# A nanobody against an ArsR-type helix-turn-helix protein

The binder covered a surface formed by a long helix near the target's C-terminus, a neighbouring strand, the end of another helix, and the adjoining loops. The target was an HTH arsR-type domain-containing protein from Alphaproteobacteria, and the binder was a 124-residue nanobody. All structures and binding effects described here were computed, not measured.

Target sequence: MALADPQGAAALGARAEQVAAVLTELSNPRRLMILCLLAEGERSVGALQDALGLGQSALSQHLARLRSAGMVATRRDGTSVHYRIADPETAKVMMALHDVFCGPESAA

Starting nanobody: QVQLVESGGGLVQAGGSLKVSCAASGRAFRTYSMAWFRQAPGKEREFVSGINRDGTTYYADSVKGRFTISRDNTKNTVSLQMDSLKPEDTAVYYCAAYLHADYYIDEPEFYLYWGQGTQVTVSS

Here is the predicted structure of the unmutated complex.
Amino acid sequence: MALADPQGAAALGARAEQVAAVLTELSNPRRLMILCLLAEGERSVGALQDALGLGQSALSQHLARLRSAGMVATRRDGTSVHYRIADPETAKVMMALHDVFCGPESAA
Amino acid sequence: QVQLVESGGGLVQAGGSLKVSCAASGRAFRTYSMAWFRQAPGKEREFVSGINRDGTTYYADSVKGRFTISRDNTKNTVSLQMDSLKPEDTAVYYCAAYLHADYYIDEPEFYLYWGQGTQVTVSS
Repeated sequence: MALADPQGAAALGARAEQVAAVLTELSNPRRLMILCLLAEGERSVGALQDALGLGQSALSQHLARLRSAGMVATRRDGTSVHYRIADPETAKVMMALHDVFCGPESAA
Repeated sequence: QVQLVESGGGLVQAGGSLKVSCAASGRAFRTYSMAWFRQAPGKEREFVSGINRDGTTYYADSVKGRFTISRDNTKNTVSLQMDSLKPEDTAVYYCAAYLHADYYIDEPEFYLYWGQGTQVTVSS
């Protein structure tokens, strides 16, 4: 994206607002961790609790916020509720962040 | 940033075989699900085949039994062996990467990294 180009700058501005909305939800470390796990695959609520060590109430509040923002969706599997990333933009942001912070080269 | 570079495209007679390969930069390759998409002129990009980080493979119905996807985590490559090629397989073949694809493997908008593509042409 060429920032010196007026059309490129305008496109970046609109894109920046969209990205900023996603990053607002990611500004919480717990929501970031939830989305990191979901970027790797669909997970049940129980699996998220186990992997993250989050209390049920805290996890529920974070999931509700992500769901309300359209960033995650649910699927029923018997008595279990499974979460997945629902939004392509969120999925792409999470992959980029995973490469920086969660990849094997970042394990320092 | 991850760089994906396809190679191995070319011209082949119908019924022939061709292998396309995709080299990925960086050591995070093992964490990716990888896929091949293709796009013929005037058509939408379509899913061809995918392989998850755990080695599980997926194929579009139109290529099942003819194409074989594989990955080599030591060389950071994913390959697509294409046998029994048909003229309708003619397309630019794109390599793409995402972290996990067990429910969106065939949706191109979920893939962050894309190669430039390699042309495969199957003559009748």

Residues are numbered sequentially along each chain, not by an antibody scheme. Every substitution was made in the binder, and each trial began from the running best, initially the starting design.

## Trial 1: A28L/Y98M/Y103Q

In the binder's CDR3, Tyr98 lay against target Ala91 and Met95, and Tyr103 against target Glu42 and Arg84. Ala28 in CDR1 grazed the target. In the prediction, A28L/Y98M/Y103Q appeared to impair binding. No reliable pose emerged, and the loss of two aromatic contacts was one possible cause.

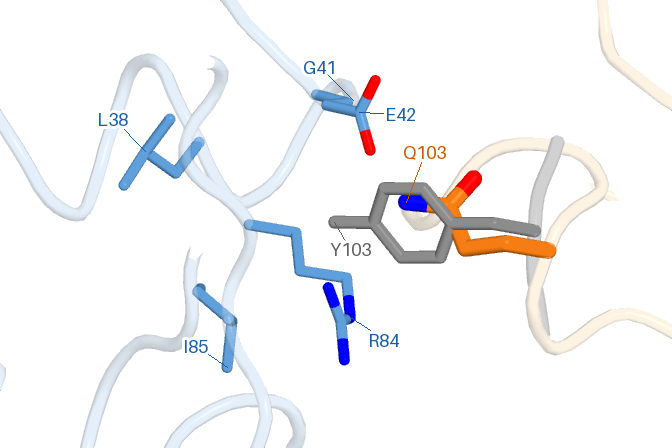
Y103Q near target Glu42, Arg84 and Ile85, with the old side chain gray, the new one orange and target residues blue. The close-ups each come from a single predicted structure, whose polar contacts are dashed; the description keeps to bonds found in a majority of the models.

## Trial 2: Y98R/Y111G/L112D/Y113A

Binder Tyr98, Leu112 and Tyr113 all touched target Met95. Tyr113 also hydrogen-bonded to target Asp99, while Tyr111 brushed target Lys92. Were the binder to take on these substitutions, the predicted result would be a loss of binding. The complex could not be modelled confidently, perhaps because charged and small residues covered the methionine poorly.

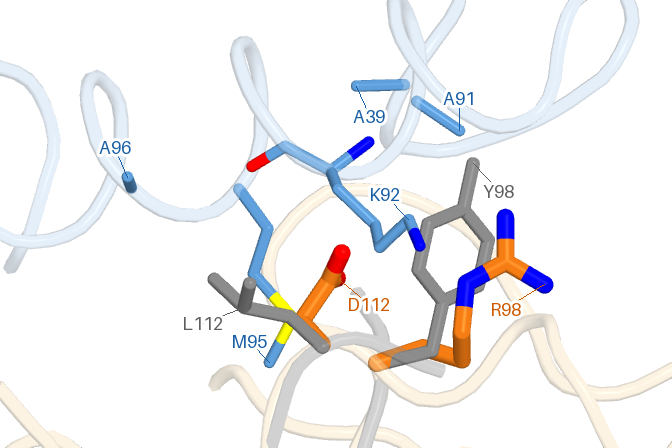
L112D and Y98R, overlaid on the earlier pose, near target Ala91, Lys92 and Met95.

## Trial 3: A28K/Y32E/A97Y/F110E

Binder Tyr32 touched target Met95 and hydrogen-bonded to Asp99, and binder Phe110 covered target Ala86 to Pro88 and Ala91. Both alanines made only marginal contact. This variant was predicted to perform worse than the running best. Its placement was uncertain, but both glutamates would have brought negative charge toward target aspartates.

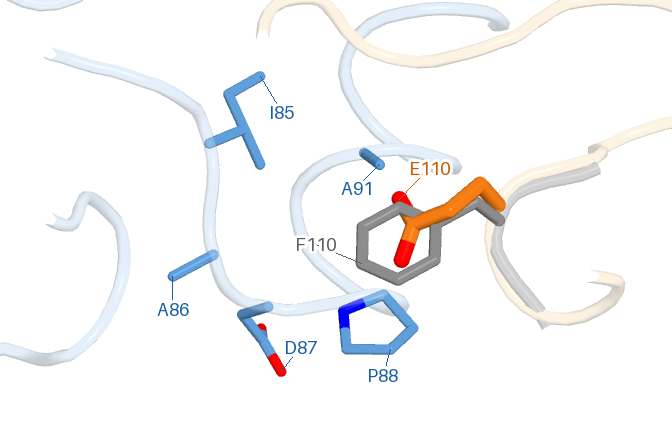
F110E, overlaid on the earlier pose, beside target Ala86, Asp87, Pro88 and Ala91.

## Trial 4: R27M/Y32F/Y103P/Y113H

Binder Arg27 rested on target Glu105 and Tyr103 on target Glu42 and Arg84, while Tyr32 and Tyr113 hydrogen-bonded to target Asp99. Computed binding after these substitutions was weaker, with no dependable pose. Both hydroxyls facing the aspartate were gone, and proline may also have distorted CDR3.

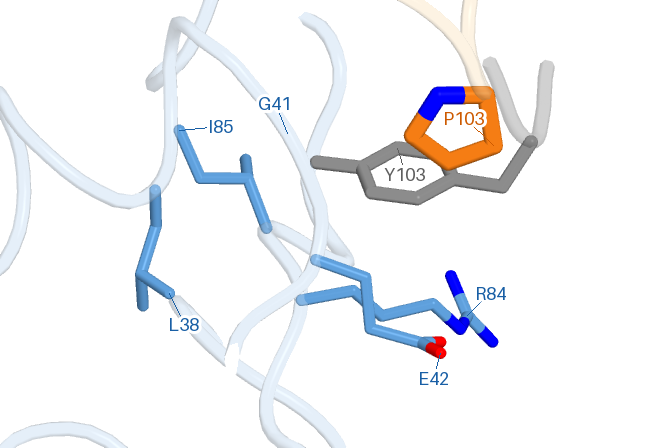
Y103P near target Gly41, Glu42 and Arg84.

## Trial 5: A28T/L99F/Y103A/L112A

Binder Leu99 sat against target Ala39, Met95 and His98, and Leu112 against target Lys92, Met95 and Ala96. Binder Ala28 and Tyr103 were replaced again. The variant behaved as a compromised binder in the model and found no convincing position. The alanines removed packing surface, and the rigid phenylalanine may have fitted poorly.

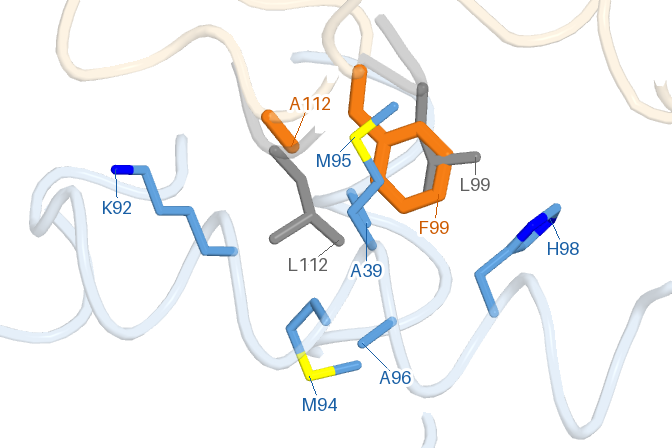
L99F and L112A near target Lys92, Met95 and His98.

## Trial 6: A28T/T31I/L99I

Binder Thr31 touched target Pro104, Leu99 lay on the long helix, and Ala28 was peripheral. For A28T/T31I/L99I, the predicted verdict was unfavorable. No trustworthy pose was available to show which change mattered.

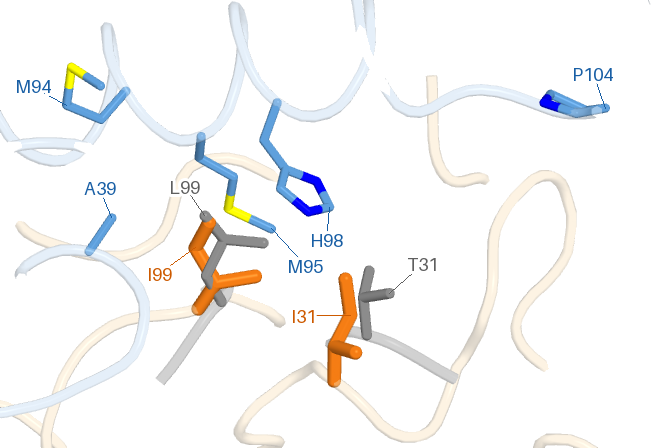
L99I and T31I near target Met95, His98 and Pro104.

## Trial 7: H100L

Binder His100, in CDR3, touched target Glu40 and Gly41 and hydrogen-bonded to the Glu40 backbone. H100L appeared to improve predicted binding, and the variant became the running best.

The leucine settled against target Ala39 and Ala91, and binder Tyr98 lost its contact with Ala91. Elsewhere, binder Ala101 gained a backbone-to-backbone hydrogen bond with target Ala39, Thr31 bonded to target His98, and Leu99 reached target Met94. Burying a nonpolar side chain between the alanines probably seated the loop better, outweighing the lost histidine bond.

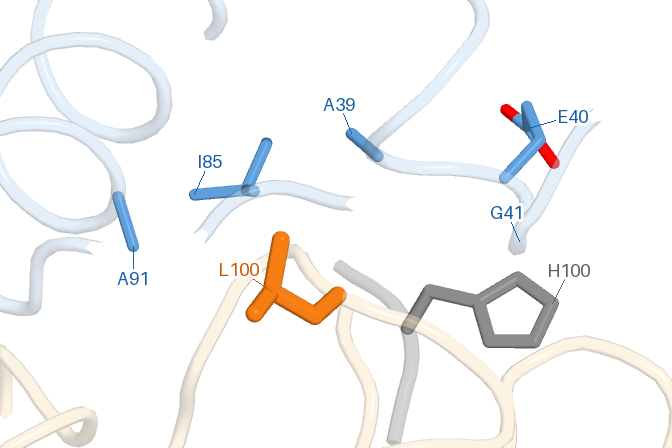
H100L among target Ala39, Glu40, Gly41 and Ala91.

## Trial 8: A97S

Binder Ala97, at the base of CDR3, only grazed target Met95. Were the binder to adopt A97S, weaker binding would be expected. The pose became unreliable, which so slight a contact did not explain. The added hydroxyl may have disturbed the loop's base.

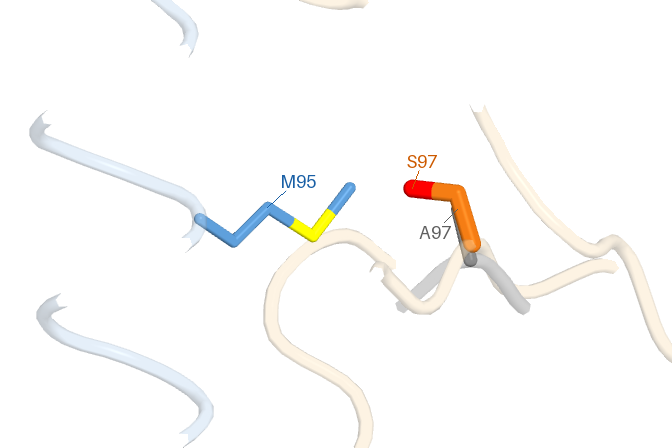
A97S near target Met95.

## Trial 9: L99M/D102R/F110W

Binder Leu99 touched target Ala39, Met94, Met95 and His98. Binder Asp102 was just within reach of target Glu40, and Phe110 covered target Asp87, Pro88 and Ala91. In the computation, this variant performed better than the running best, and all three substitutions were kept.

Binder Trp110 spread further, onto target Ile85 and Ala86, and Arg102 hydrogen-bonded to the backbone of target Glu40. Binder Met99 retained only the two target methionines, and Leu100 slipped off target Ala91. The larger ring and the removal of an acid near Glu40 were plausible benefits, but neither was tested alone.

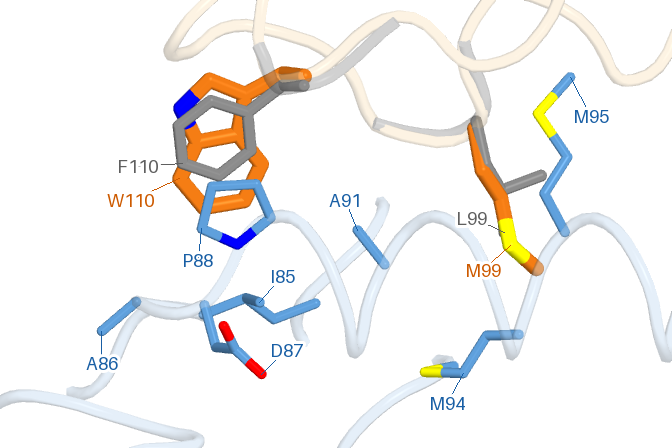
F110W and L99M near target Ile85, Pro88, Met94 and Met95.

## Trial 10: Y98M

Binder Tyr98 now made only glancing contact with target Met95. Predicted binding after Y98M was weaker, so the tyrosine stayed. The methionine touched the target just as lightly, and binder Met99 gained contact with target Ala39, leaving the decline unexplained.

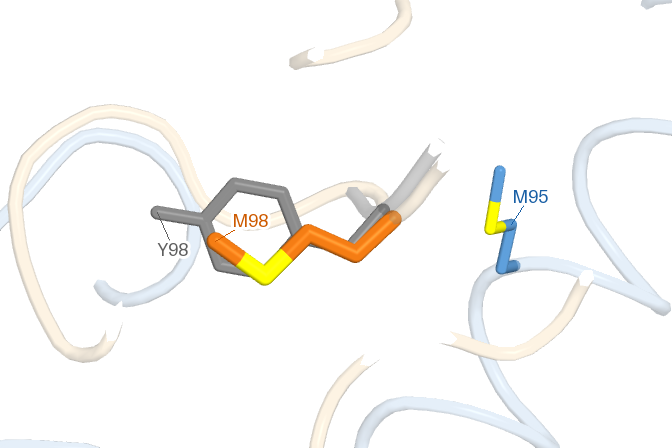
Y98M near target Met95.

## Trial 11: Y98N/Y103R/E109Q/Y111F

Binder Tyr103 hydrogen-bonded to the backbone of target Leu38 and Ile85 and lay against Gly41, Glu42 and Arg84. The backbone of binder Glu109 bonded to target Lys92, while Tyr98 and Tyr111 contributed little contact. The variant behaved as a severely compromised binder in the prediction, without a credible pose. Arginine at 103 may have both disrupted the hydrogen bonds and repelled target Arg84.

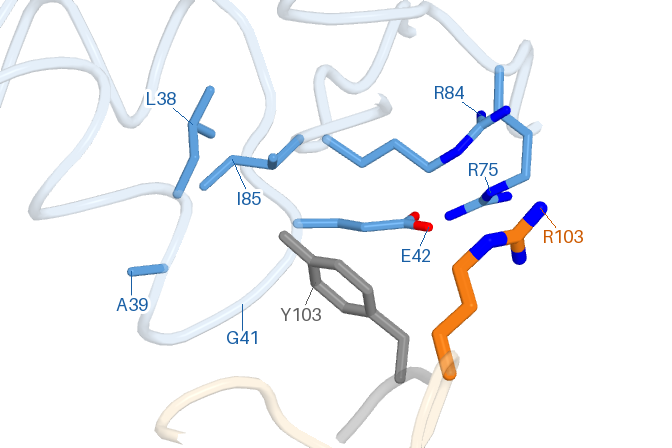
Y103R near target Leu38, Glu42, Arg84 and Ile85.

## Trial 12: Y104R

Binder Tyr104 lay against target Arg84 and hydrogen-bonded both to it and to the Ile85 backbone. For Y104R, the computed verdict was unfavorable. The arginine kept the backbone bond but stood close to target Arg84, so charge repulsion probably replaced a useful contact.

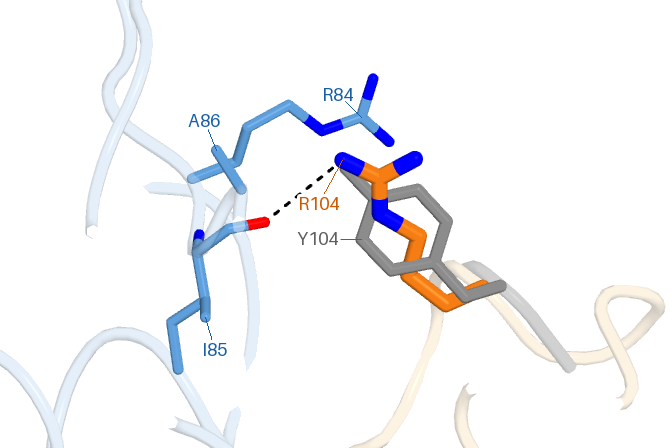
Y104R beside target Arg84 and Ile85.

## Trial 13: Y32G

Binder Tyr32, in CDR1, rested on target Met95 and Asp99 and hydrogen-bonded to the latter. Y32G appeared to impair predicted binding greatly, and no firm pose remained. Glycine offered neither ring nor hydroxyl and may also have loosened the loop.

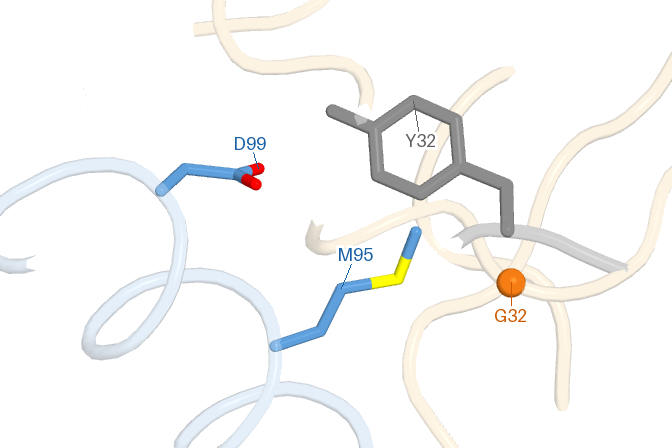
Y32G, overlaid on the earlier pose, near target Met95 and Asp99.

## Trial 14: T31I

Binder Thr31 touched and hydrogen-bonded to target His98. Were the binder to take on T31I, a large loss of binding would be expected. The model could not place the variant reliably. Isoleucine is bulkier and lacks the hydroxyl, which suggested that this site preferred a small polar group.

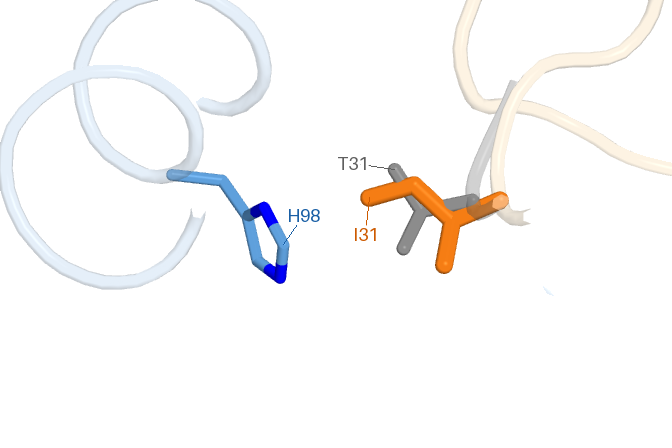
T31I beside target His98.

## Trial 15: T31L/Y104R/W110L/L112D

Binder Thr31 engaged target His98, Tyr104 target Arg84, Trp110 the patch around target Pro88, and Leu112 target Lys92 and Met95. The variant was computed to perform far worse than the running best, with its orientation unresolved. It repeated the arginine clash and gave up polar and hydrophobic contacts, so several causes were likely.

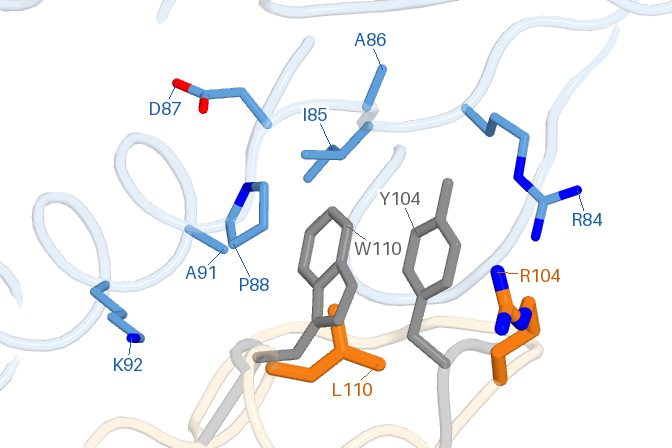
W110L and Y104R, overlaid on the earlier pose, near target Arg84, Ile85 and Pro88.

## Trial 16: R27G/T31D/R53K/Y98M

Binder Arg27 touched target Pro104, Thr31 bonded to target His98, and Tyr98 skimmed target Met95. In CDR2, Arg53 formed a salt bridge with target Glu40. Predicted binding after these substitutions was stronger, and all four were carried forward.

Binder Asp31 preserved the hydrogen bond and Lys53 the salt bridge, while Gly27 and Met98 made little contact. The backbone of binder Ala28 gained a bond to target Asp99, perhaps because glycine let CDR1 adjust. Binder Met99 reached target His98 and Leu100 regained target Ala91, although Tyr104 lost its hydrogen bond to target Arg84. No substitution could be credited individually, and Y98M had been unfavorable alone.

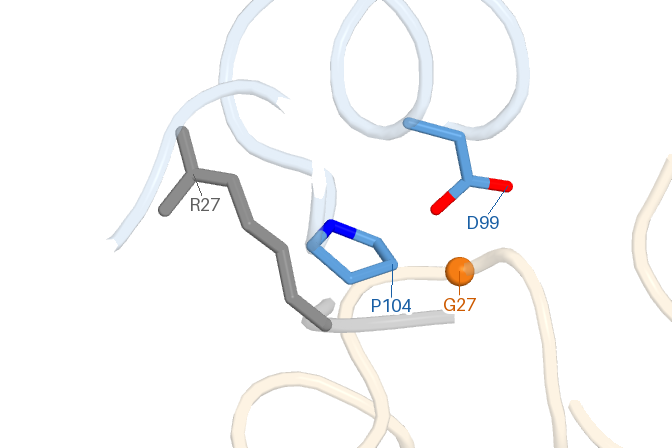
R27G near target Asp99 and Pro104, with the old binder overlaid on the new pose.

## Trial 17: D54G

Binder Asp54, in CDR2, had no persistent contact with the target. The D54G variant behaved as a much poorer binder in the model and lacked a secure pose. Contacts did not explain this, though the aspartate may have supported the loop carrying Lys53.

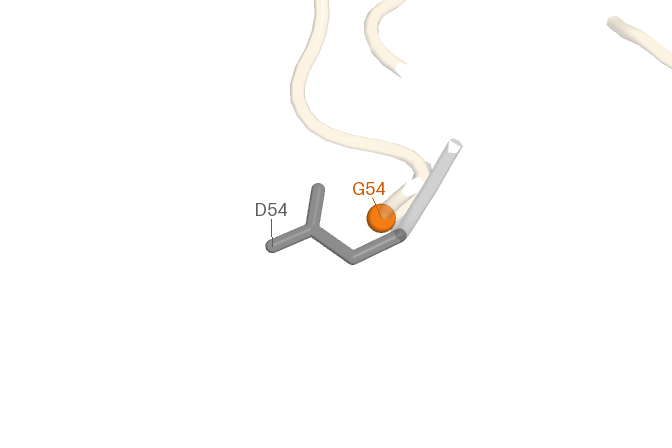
D54G, overlaid on the earlier pose, with no target residue close enough to draw.

## Trial 18: Y32F/M98F/L100F/Y111D

Binder Tyr32 bonded to target Asp99, and Leu100 fitted against target Ala39 and Ala91. Binder Met98 and Tyr111 touched the target only lightly. For this combination, the predicted verdict was strongly unfavorable, and no pose could be trusted. The missing hydroxyl at 32 and crowding at 100 were both possible causes.

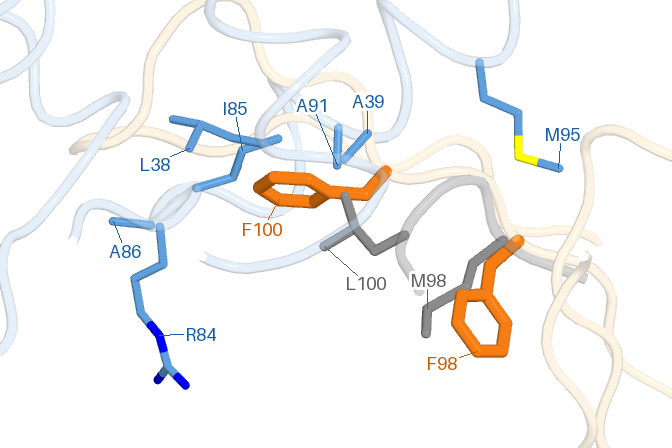
L100F and M98F, overlaid on the earlier pose, near target Ala39, Ala91 and Met95.

## The final design

The best design came from trial 16 and carried R27G/T31D/R53K/Y98M/L99M/H100L/D102R/F110W. It was predicted to bind far better than the start, through a confidently modelled interface.

Final nanobody: QVQLVESGGGLVQAGGSLKVSCAASGGAFRDYSMAWFRQAPGKEREFVSGINKDGTTYYADSVKGRFTISRDNTKNTVSLQMDSLKPEDTAVYYCAAMMLARYYIDEPEWYLYWGQGTQVTVSS

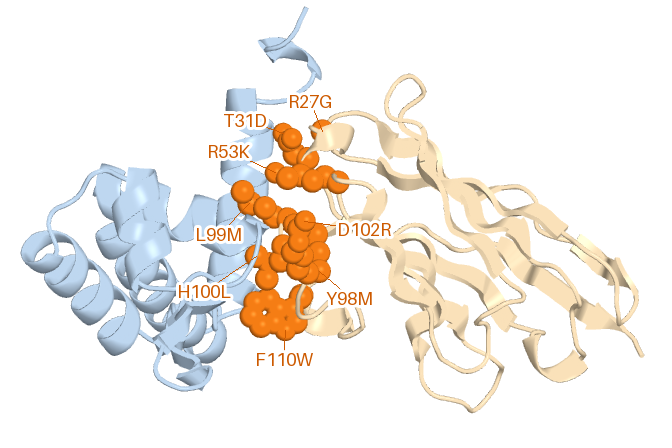
The final complex, with the target pale blue, the binder pale orange and side chains that differ from the start as orange spheres.

## What this target wants from a binder

The predictions favored hydrophobic cover along the target's long helix and the loop before it. Leucine at binder position 100, between target Ala39 and Ala91, had the clearest support. Met99 and Leu112 flanked target Met95, and Trp110 covered target Pro88, although these positions were only varied in combinations.

Around that core, the predictions favored matched polar groups: tyrosines at 32 and 113 for target Asp99, a small polar residue at 31 for target His98, and basic residues at 53 and 102 near target Glu40. Tyrosines at 103 and 104 suited target Arg84 and the nearby backbone.

They argued against positive charge beside target Arg84, bulky nonpolar residues at binder position 31, and removal of the Tyr32 side chain. Binder Ala97 and Asp54 were also best retained, since even residues with little or no target contact affected predicted binding.